# Fitting a minibinder to a sigma factor

Let's begin with a histidine. It sat on a loop just past the end of a helix in our target, an RNA polymerase sigma factor from Chitinophaga. Beside it lay a patch of leucines and other nonpolar side chains, bordered by arginines. Every structure and binding effect that follows was computed, and none was measured.

Here is the target: MPLITDKHLLIKLKEGDEQAFRELYVRHHRQVLAFAIHLTHSAVDAEDILQDTFLRIWTNRSQLPDIERFDSYIFMIARNRTLDHLRKVALQQRLIDQVWANISDISEENPAIELDARESKHLVHQALEALSPQKQTVFQLSRQQGLSHEEIAQQLGLSKSRVKNLLVETLKHLRVFLARHSSLLTIFF

And here is the starting design, a minibinder of 65 residues: MKKLTLKEAEKVAEDFFNKDFKDPLSPKEAKEGKEEVIIYLKILFLKGYSSTEEEVLELAYLFAQ

Folding the sequences together gives this model.
């Protein structure tokens, strides 16, 4: 017997058929995973992208367009999810580079401060990675873009006091994380 | 396929974004996409992953949308 076509499965998927969804996943997940691994070089990140891709198809199933080729459609979604991921990675690296630039300026102004640049940058990177996405966003807007607490509050839909508290919590987190490395603690606090 | 040095990979990305301003990207969008690709190429090289020209163009095309 011939297999049910993707087009027939998509008709059932629009009606909320979970088995049709599972069959589309089984047929297509390896292609999506391979694509995401190719670009991210991370199996963990690629699994997250794969899951997000199929979750978006399920949650929007009643609004799916008339799809001629599901493989092309799902790669469009996966491509967009991968792009968003890579942009977040690049943004985090910009924050690390900005923090490092500030450290370098402080070291030039205070020659008694001695830094291992590679180790210090790695430690700042680890500290920033441990922050929640919301705290990373607030820190980036404040330090990289120079926005005031009020501007950040307006942009994120938060109160000014909430933004202040997030920044205080972020600095407290960085202080605790860097306490094991006294040279970095001196630079930030 | 030939693996590029970081400098060669950055050149490929820069050429892609600088030569294609006739497409719908604004100059600001092209600058931002170029910077993002270059940062990501640096991250890959620090992790030990070098890119071919084709792979750099795949990334550039992805960031150009």
């Amino acid at each position: 017997m011939p297999l049910i076509t993707d087009k027939h499965l998509l008709i059932k998927l629009k009606e909320g058929d979970e088995q049709a969804f599972r069959e589309l996943y089984v047929r297509h997940h390896r292609q999506v995973l391979a694509f995401a691994i190719h670009l991210t070089h991370s199996a963990v990140d690629a699994e997250d992208i794969l899951q997000d891709t199929f979750l978006r198809i399920w949650t929007n199933r009643s609004q799916l367009p008339d799809i001629e080729r599901f493989d092309s459609y799902i790669f469009m979604i996966a491509r967009n999810r991968t792009l968003d991921h890579l942009r977040k990675v690049a943004l985090q690296q910009r924050l690390i580079d900005q923090v490092w630039a500030n450290i370098s300026d402080i070291s030039e102004e205070n020659p008694a401060i001695e830094l291992d640049a590679r180790e210090s940058k790695h430690l700042v990177h680890q500290a920033l990675e441990a922050l929640s996405p919301q705290k990373q966003t607030v820190f980036q807007l404040s330090r990289q873009q120079g926005l005031s607490h009020e501007e950040i509050a307006q942009q994120l839909g938060l109160s000014k006091s909430r933004v202040k508290n997030l920044l205080v919590e972020t600095l407290k987190h960085l202080r605790v994380f860097l306490a094991r490395h006294s040279s970095l603690l001196t630079i930030f606090f | 396929m030939k693996k590029l040095t970081l400098k060669e990979a950055e050149k490929v990305a820069e050429d892609f974004f600088n030569k294609d301003f006739k497409d719908p990207l604004s100059p600001k969008e092209a600058k931002e996409g170029k910077e993002e690709v270059i940062i990501y190429l640096k991250i890959l090289f620090l992790k030990g992953y070098s890119s071919t020209e084709e792979e750099v163009l795949e990334l550039a095309y992805l960031f150009a949308q």

Our histidine, target H41, met binder L44 and Y49. The binder's second helix also laid I39, Y40 and I43 along the target helix between L86 and R94, while its third helix faced target H38, L39 and the stretch from R79 to R87. Each mutant was built from, and compared with, the best design so far, which I'll call the baseline. All replacements were in the binder.

## The contact faces of the second and third helices

I39V+L44F+E58M ranked far worse than the starting design. I39 had rested against target A90, Q93 and R94, L44 had touched target H41, and E58 had hydrogen-bonded to target H38. Valine offers less surface, phenylalanine needs more room, and methionine lacks the carboxylate for that bond. The mutant had no reliable pose, so these remained only possible causes.

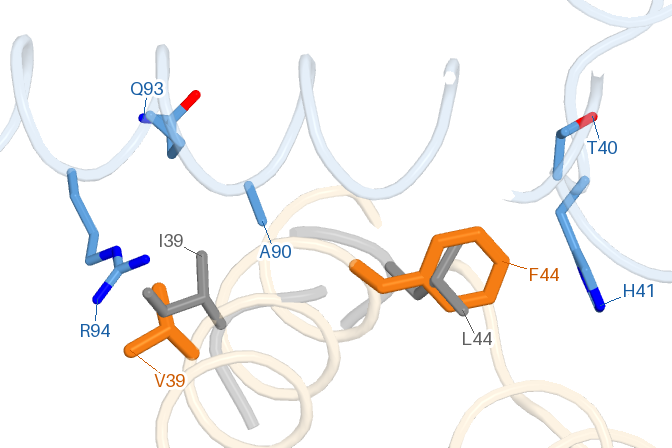
L44F and I39V are shown near target H41, A90, Q93 and R94, with old side chains gray, new ones orange and target residues blue. Throughout, dashed lines are the polar contacts of just the one model drawn; the text counts only contacts that most of the models share.

With Y40W+E58A, predicted binding was far weaker. Y40 had done double duty, leaning on target L86 and V89 while hydrogen-bonding to the backbone of target L39. Tryptophan is bulkier and has no hydroxyl, and alanine could not preserve the bond to target H38. Either loss might explain why no dependable complex emerged.

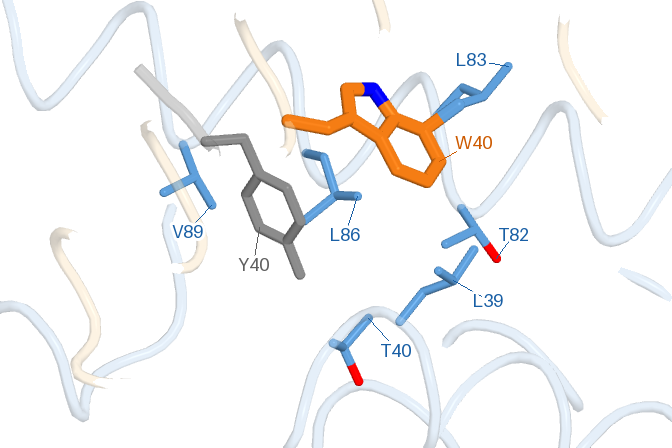
Y40W is shown with target L39, L86 and V89.

F63L ranked worse, and here we had a replacement on its own. The phenylalanine had nestled among target L83, L86 and R87, with its backbone hydrogen-bonded to R87. The mutant's placement was uncertain, but since leucine is also nonpolar, the ring's size or flat shape probably mattered.

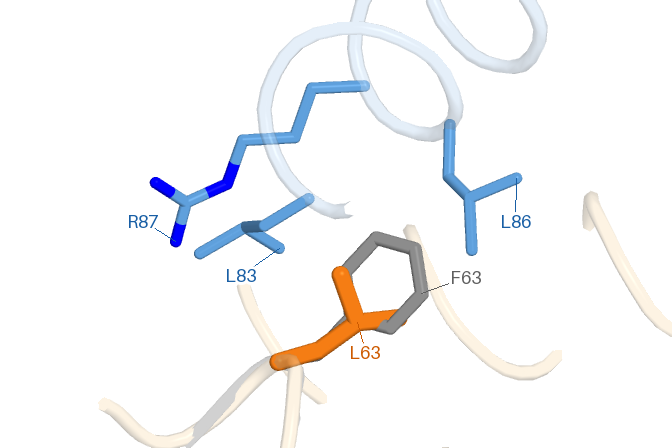
F63L, laid onto the earlier design's pose, is shown with target L83, L86 and R87.

L44I+E58D+F63I was predicted to bind worse. These look like mild changes, yet they moved the branch point facing target H41, shortened the acid reaching target H38 and removed the ring beside target L83 and L86. No trustworthy pose resulted, suggesting that keeping each residue's broad chemical character was not enough.

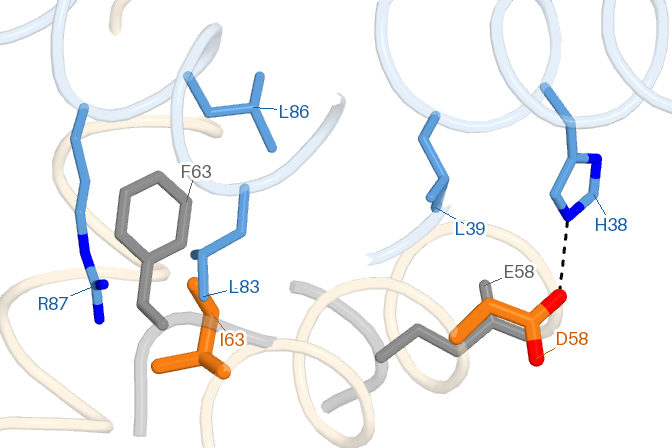
F63I and E58D are shown with target H38, L39, L83, L86 and R87.

## The rim and the loops

L46R ranked far better and became the baseline. The leucine had made no lasting contact with the target. R46 formed a backbone hydrogen bond to target H149, but also approached target R143, a like charge. A polar residue may have suited this edge, although those mixed contacts did not explain so large a gain.

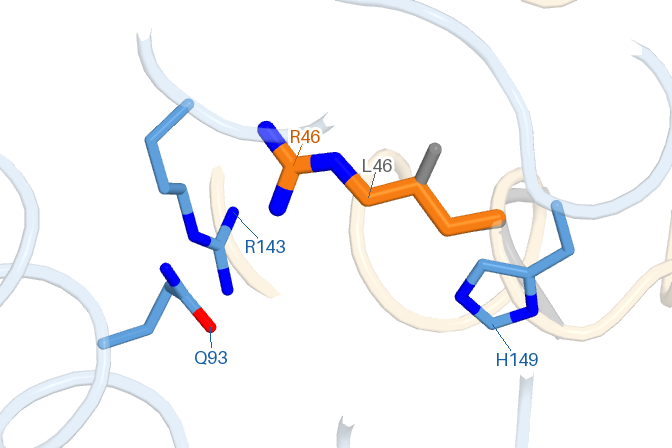
L46R is shown near target Q93, R143 and H149, with the old binder laid onto the new pose.

A60S left the ranking essentially unchanged and was not kept. Neither alanine nor serine engaged the target. Notice, though, that R46 lost both its bond to target H149 and its closeness to target R143, so that arrangement seemed dispensable.

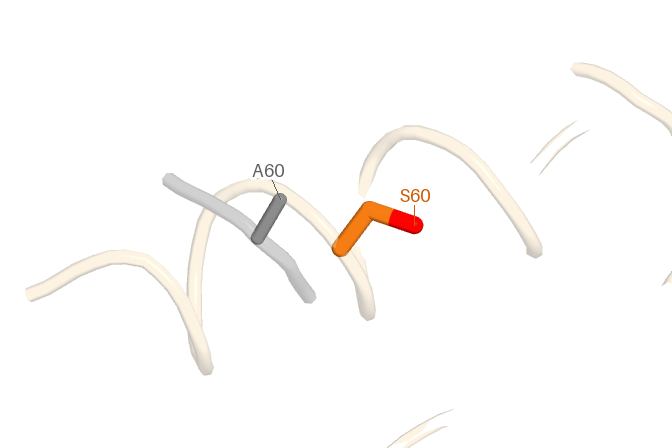
A60S is shown with no target residue close enough to draw.

Y49N+Q65N was predicted to impair binding greatly. N49 still lay against target H41, though without an aromatic ring. In the baseline, Q65 had hydrogen-bonded to target R79 and touched target L83, whereas asparagine, one carbon shorter, only grazed R79. Lost reach was a plausible cause, but it could not be separated from the lost ring.

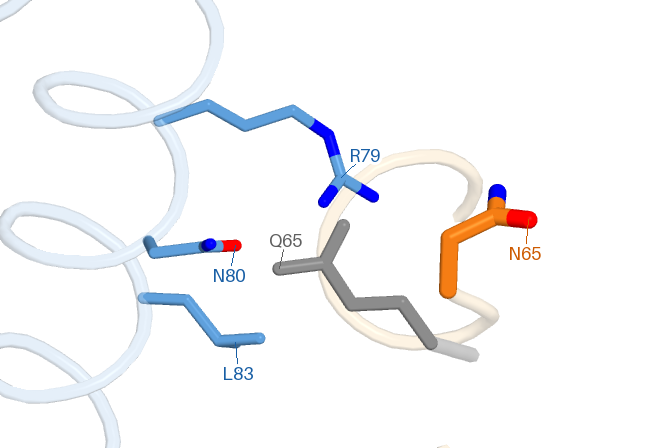
Q65N is shown with target R79, N80 and L83.

V37A+F45Y ranked about level with the baseline, which stayed in place. Neither position held a steady target contact before or after, which may be why both changes were tolerated. Binder L59 slipped out of contact with target L39 at no evident cost.

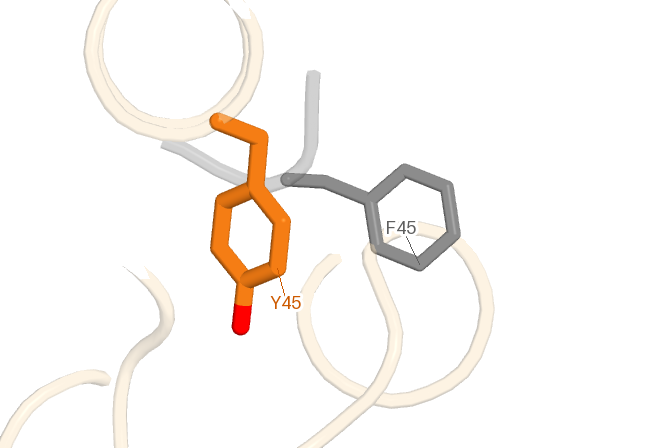
F45Y is shown without any target residue in drawing range.

## Along the helices and beside their contact faces

For I43V+E55L+L62K, predicted binding was much weaker. I43 had contacted target V89 and Q93, E55 had rested on target H38, and L62 had lain against target R79 and L83. A lysine there would bring positive charge toward an arginine and a leucine, which looks unfavorable. Without a convincing pose, however, that was only a suspicion.

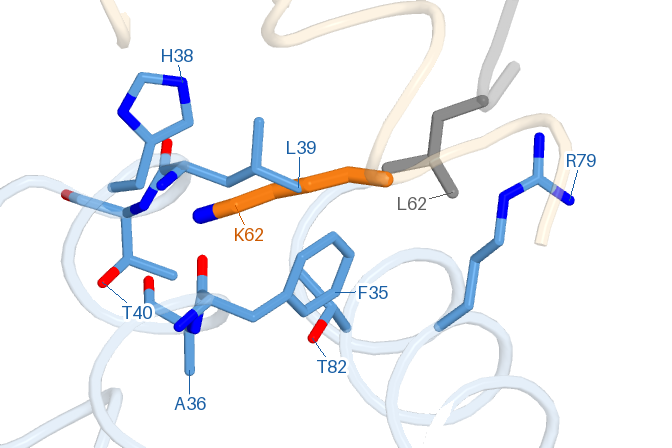
L62K, laid onto the earlier design's pose, is shown near target H38, L39, R79 and T82.

I43V+S51L+A60S ranked better, and all three replacements were carried forward. V43 kept the contacts with target V89 and Q93, so valine alone was unlikely to have sunk the previous mutant. L51 brushed target H41, where serine had had no steady contact, and S60 stayed clear of the target. Elsewhere, Y49 gained a hydrogen bond to the backbone of target H41, while F63 lost its backbone bond to target R87. Perhaps the loop sat better around our histidine, but no single replacement could be credited.

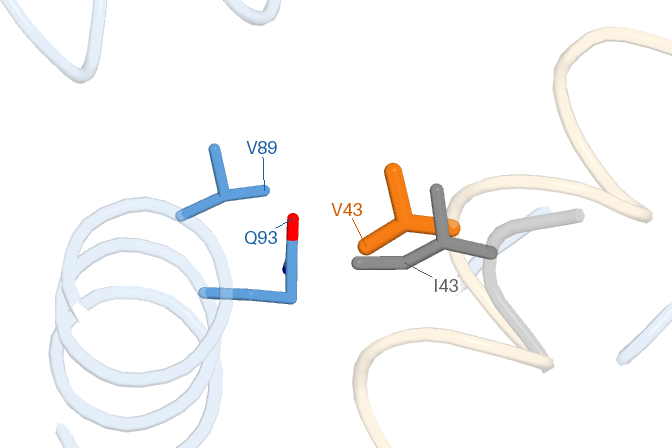
I43V is shown with target V89 and Q93.

L41I+Y61S was predicted to improve binding and gave us the next baseline. Binder position 41 made no steady target contact either way, and position 61 only skimmed target R79 with either side chain. The new contacts lay elsewhere: R46 formed a salt bridge with target D97, and E58 settled against target L39. The benefit may therefore have been indirect, through a small shift in how the helices sat.

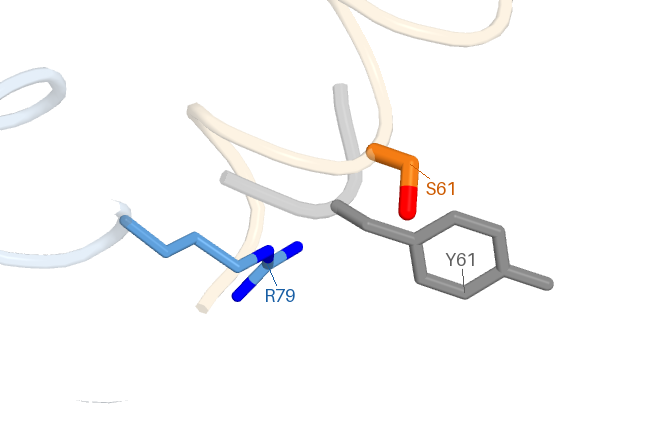
Y61S is shown beside target R79.

Y40R+L44W+L51F ranked far worse. Arginine put a charge where tyrosine had covered target L86 and V89 and bonded to the backbone of target L39. Meanwhile, large rings replaced both leucines near target H41. Buried charge or crowding could have been responsible, but the binder could not be placed with any certainty.

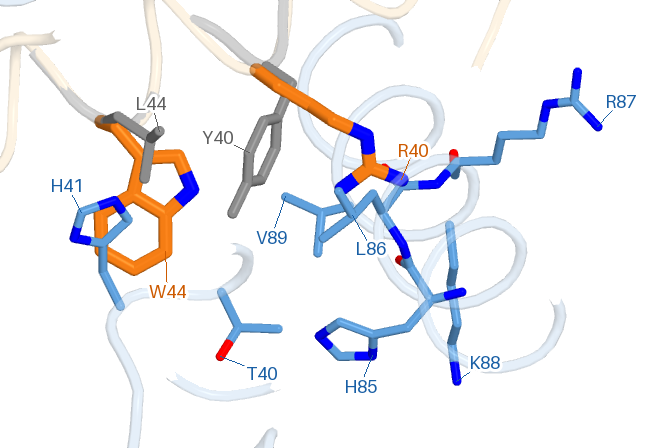
Y40R and L44W, laid onto the earlier design's pose, are shown near target H41, L86 and V89.

## The charged border and its neighbors

R46L+S61Y made little difference to predicted binding, so the baseline kept R46 and S61. Restoring these starting residues removed the salt bridge to target D97 and the contact between E58 and target L39, while Y61 now lay against target R79. The effects may have offset each other, or the arginine may have mattered less in this background. Either way, the salt bridge did not appear essential.

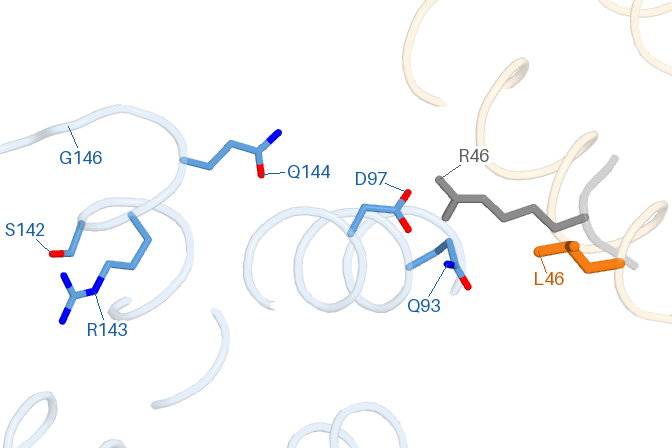
R46L is shown near target Q93, D97 and R143.

E35W+F63S was predicted to bind far worse. In the baseline, E35 had formed a salt bridge with target R94, which tryptophan cannot do, and serine could hardly fill the ring's place among target L83, L86 and R87. No reliable pose was found. The result fit the earlier losses of F63, though E35W may have shared the blame.

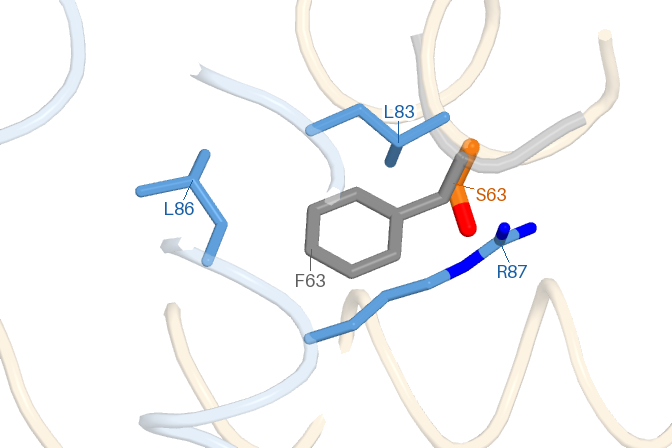
F63S, laid onto the earlier design's pose, is shown with target L83, L86 and R87.

## From the binder's other surfaces to the histidines

L6S+F45Y ranked about the same and was set aside. Position 6, in the first helix, and position 45 had no persistent target contact in either form. As in the earlier mutant carrying F45Y, the added hydroxyl appeared to be tolerated.

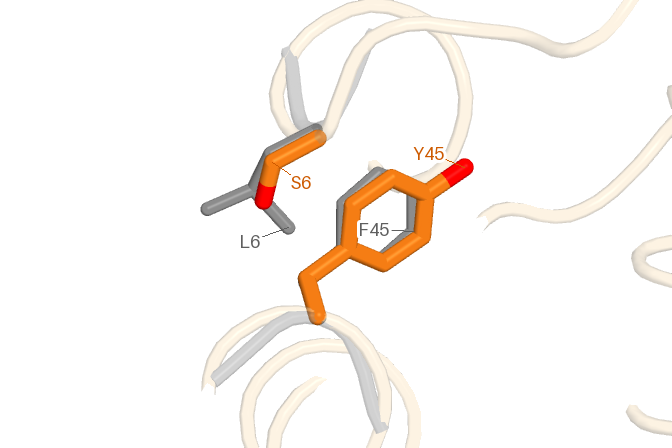
F45Y and L6S are shown with the old binder laid onto the new pose and no target residue near enough to draw.

With L44V+Y49Q+E58R, predicted binding became far weaker. The shorter V44 no longer reached target H41, although binder L51 now pressed against it. Q49 preserved both the contact with that histidine and the bond to its backbone. R58 reversed a charge, lost the hydrogen bond to target H38 and barely reached either H38 or target L39. The contacts pointed toward positions 44 and 58, without clearing the loss of the tyrosine ring.

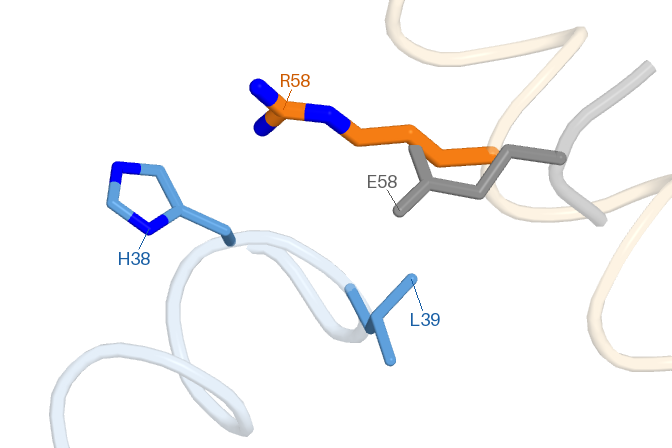
E58R is shown with target H38 and L39.

## The whole interface

The best design overall was the baseline reached with L41I+Y61S. It carried L41I+I43V+L46R+S51L+A60S+Y61S, ranked far better than the start and had a confidently predicted interface.

Here is its sequence: MKKLTLKEAEKVAEDFFNKDFKDPLSPKEAKEGKEEVIIYIKVLFRKGYSLTEEEVLELSSLFAQ

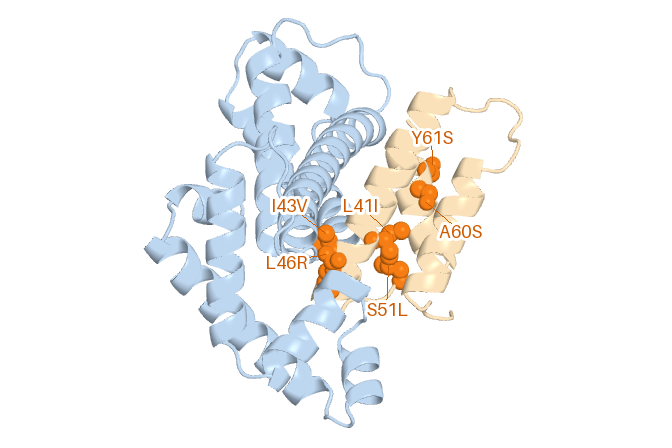
The whole final complex is shown with the target pale blue, the binder pale orange and side chains that differ from the start as orange spheres.

So what did this target want? The predictions favored a nonpolar center with well-fitted shapes. The clearest case was binder F63, a ring against target L83, L86 and R87. Alongside it, Y40 supplied a ring and a hydroxyl, and I39, V43, L59 and L62 supplied aliphatic surface. Around the target histidines, they favored binder L44, Y49 and a full-length acid at E58. Toward the target arginines, the best design kept the acids E35 and E36 and the long amide of Q65. Apart from F63, these preferences rested on combined replacements or on contacts alone.

The predicted gains came mostly with changes around that center, including arginine at binder position 46, whose value may have depended on its background. What the predictions disfavored were mutants that removed the F63 ring, replaced Y40 or Y49, reshaped L44, gave up E58 or brought positive charge into the nonpolar patch.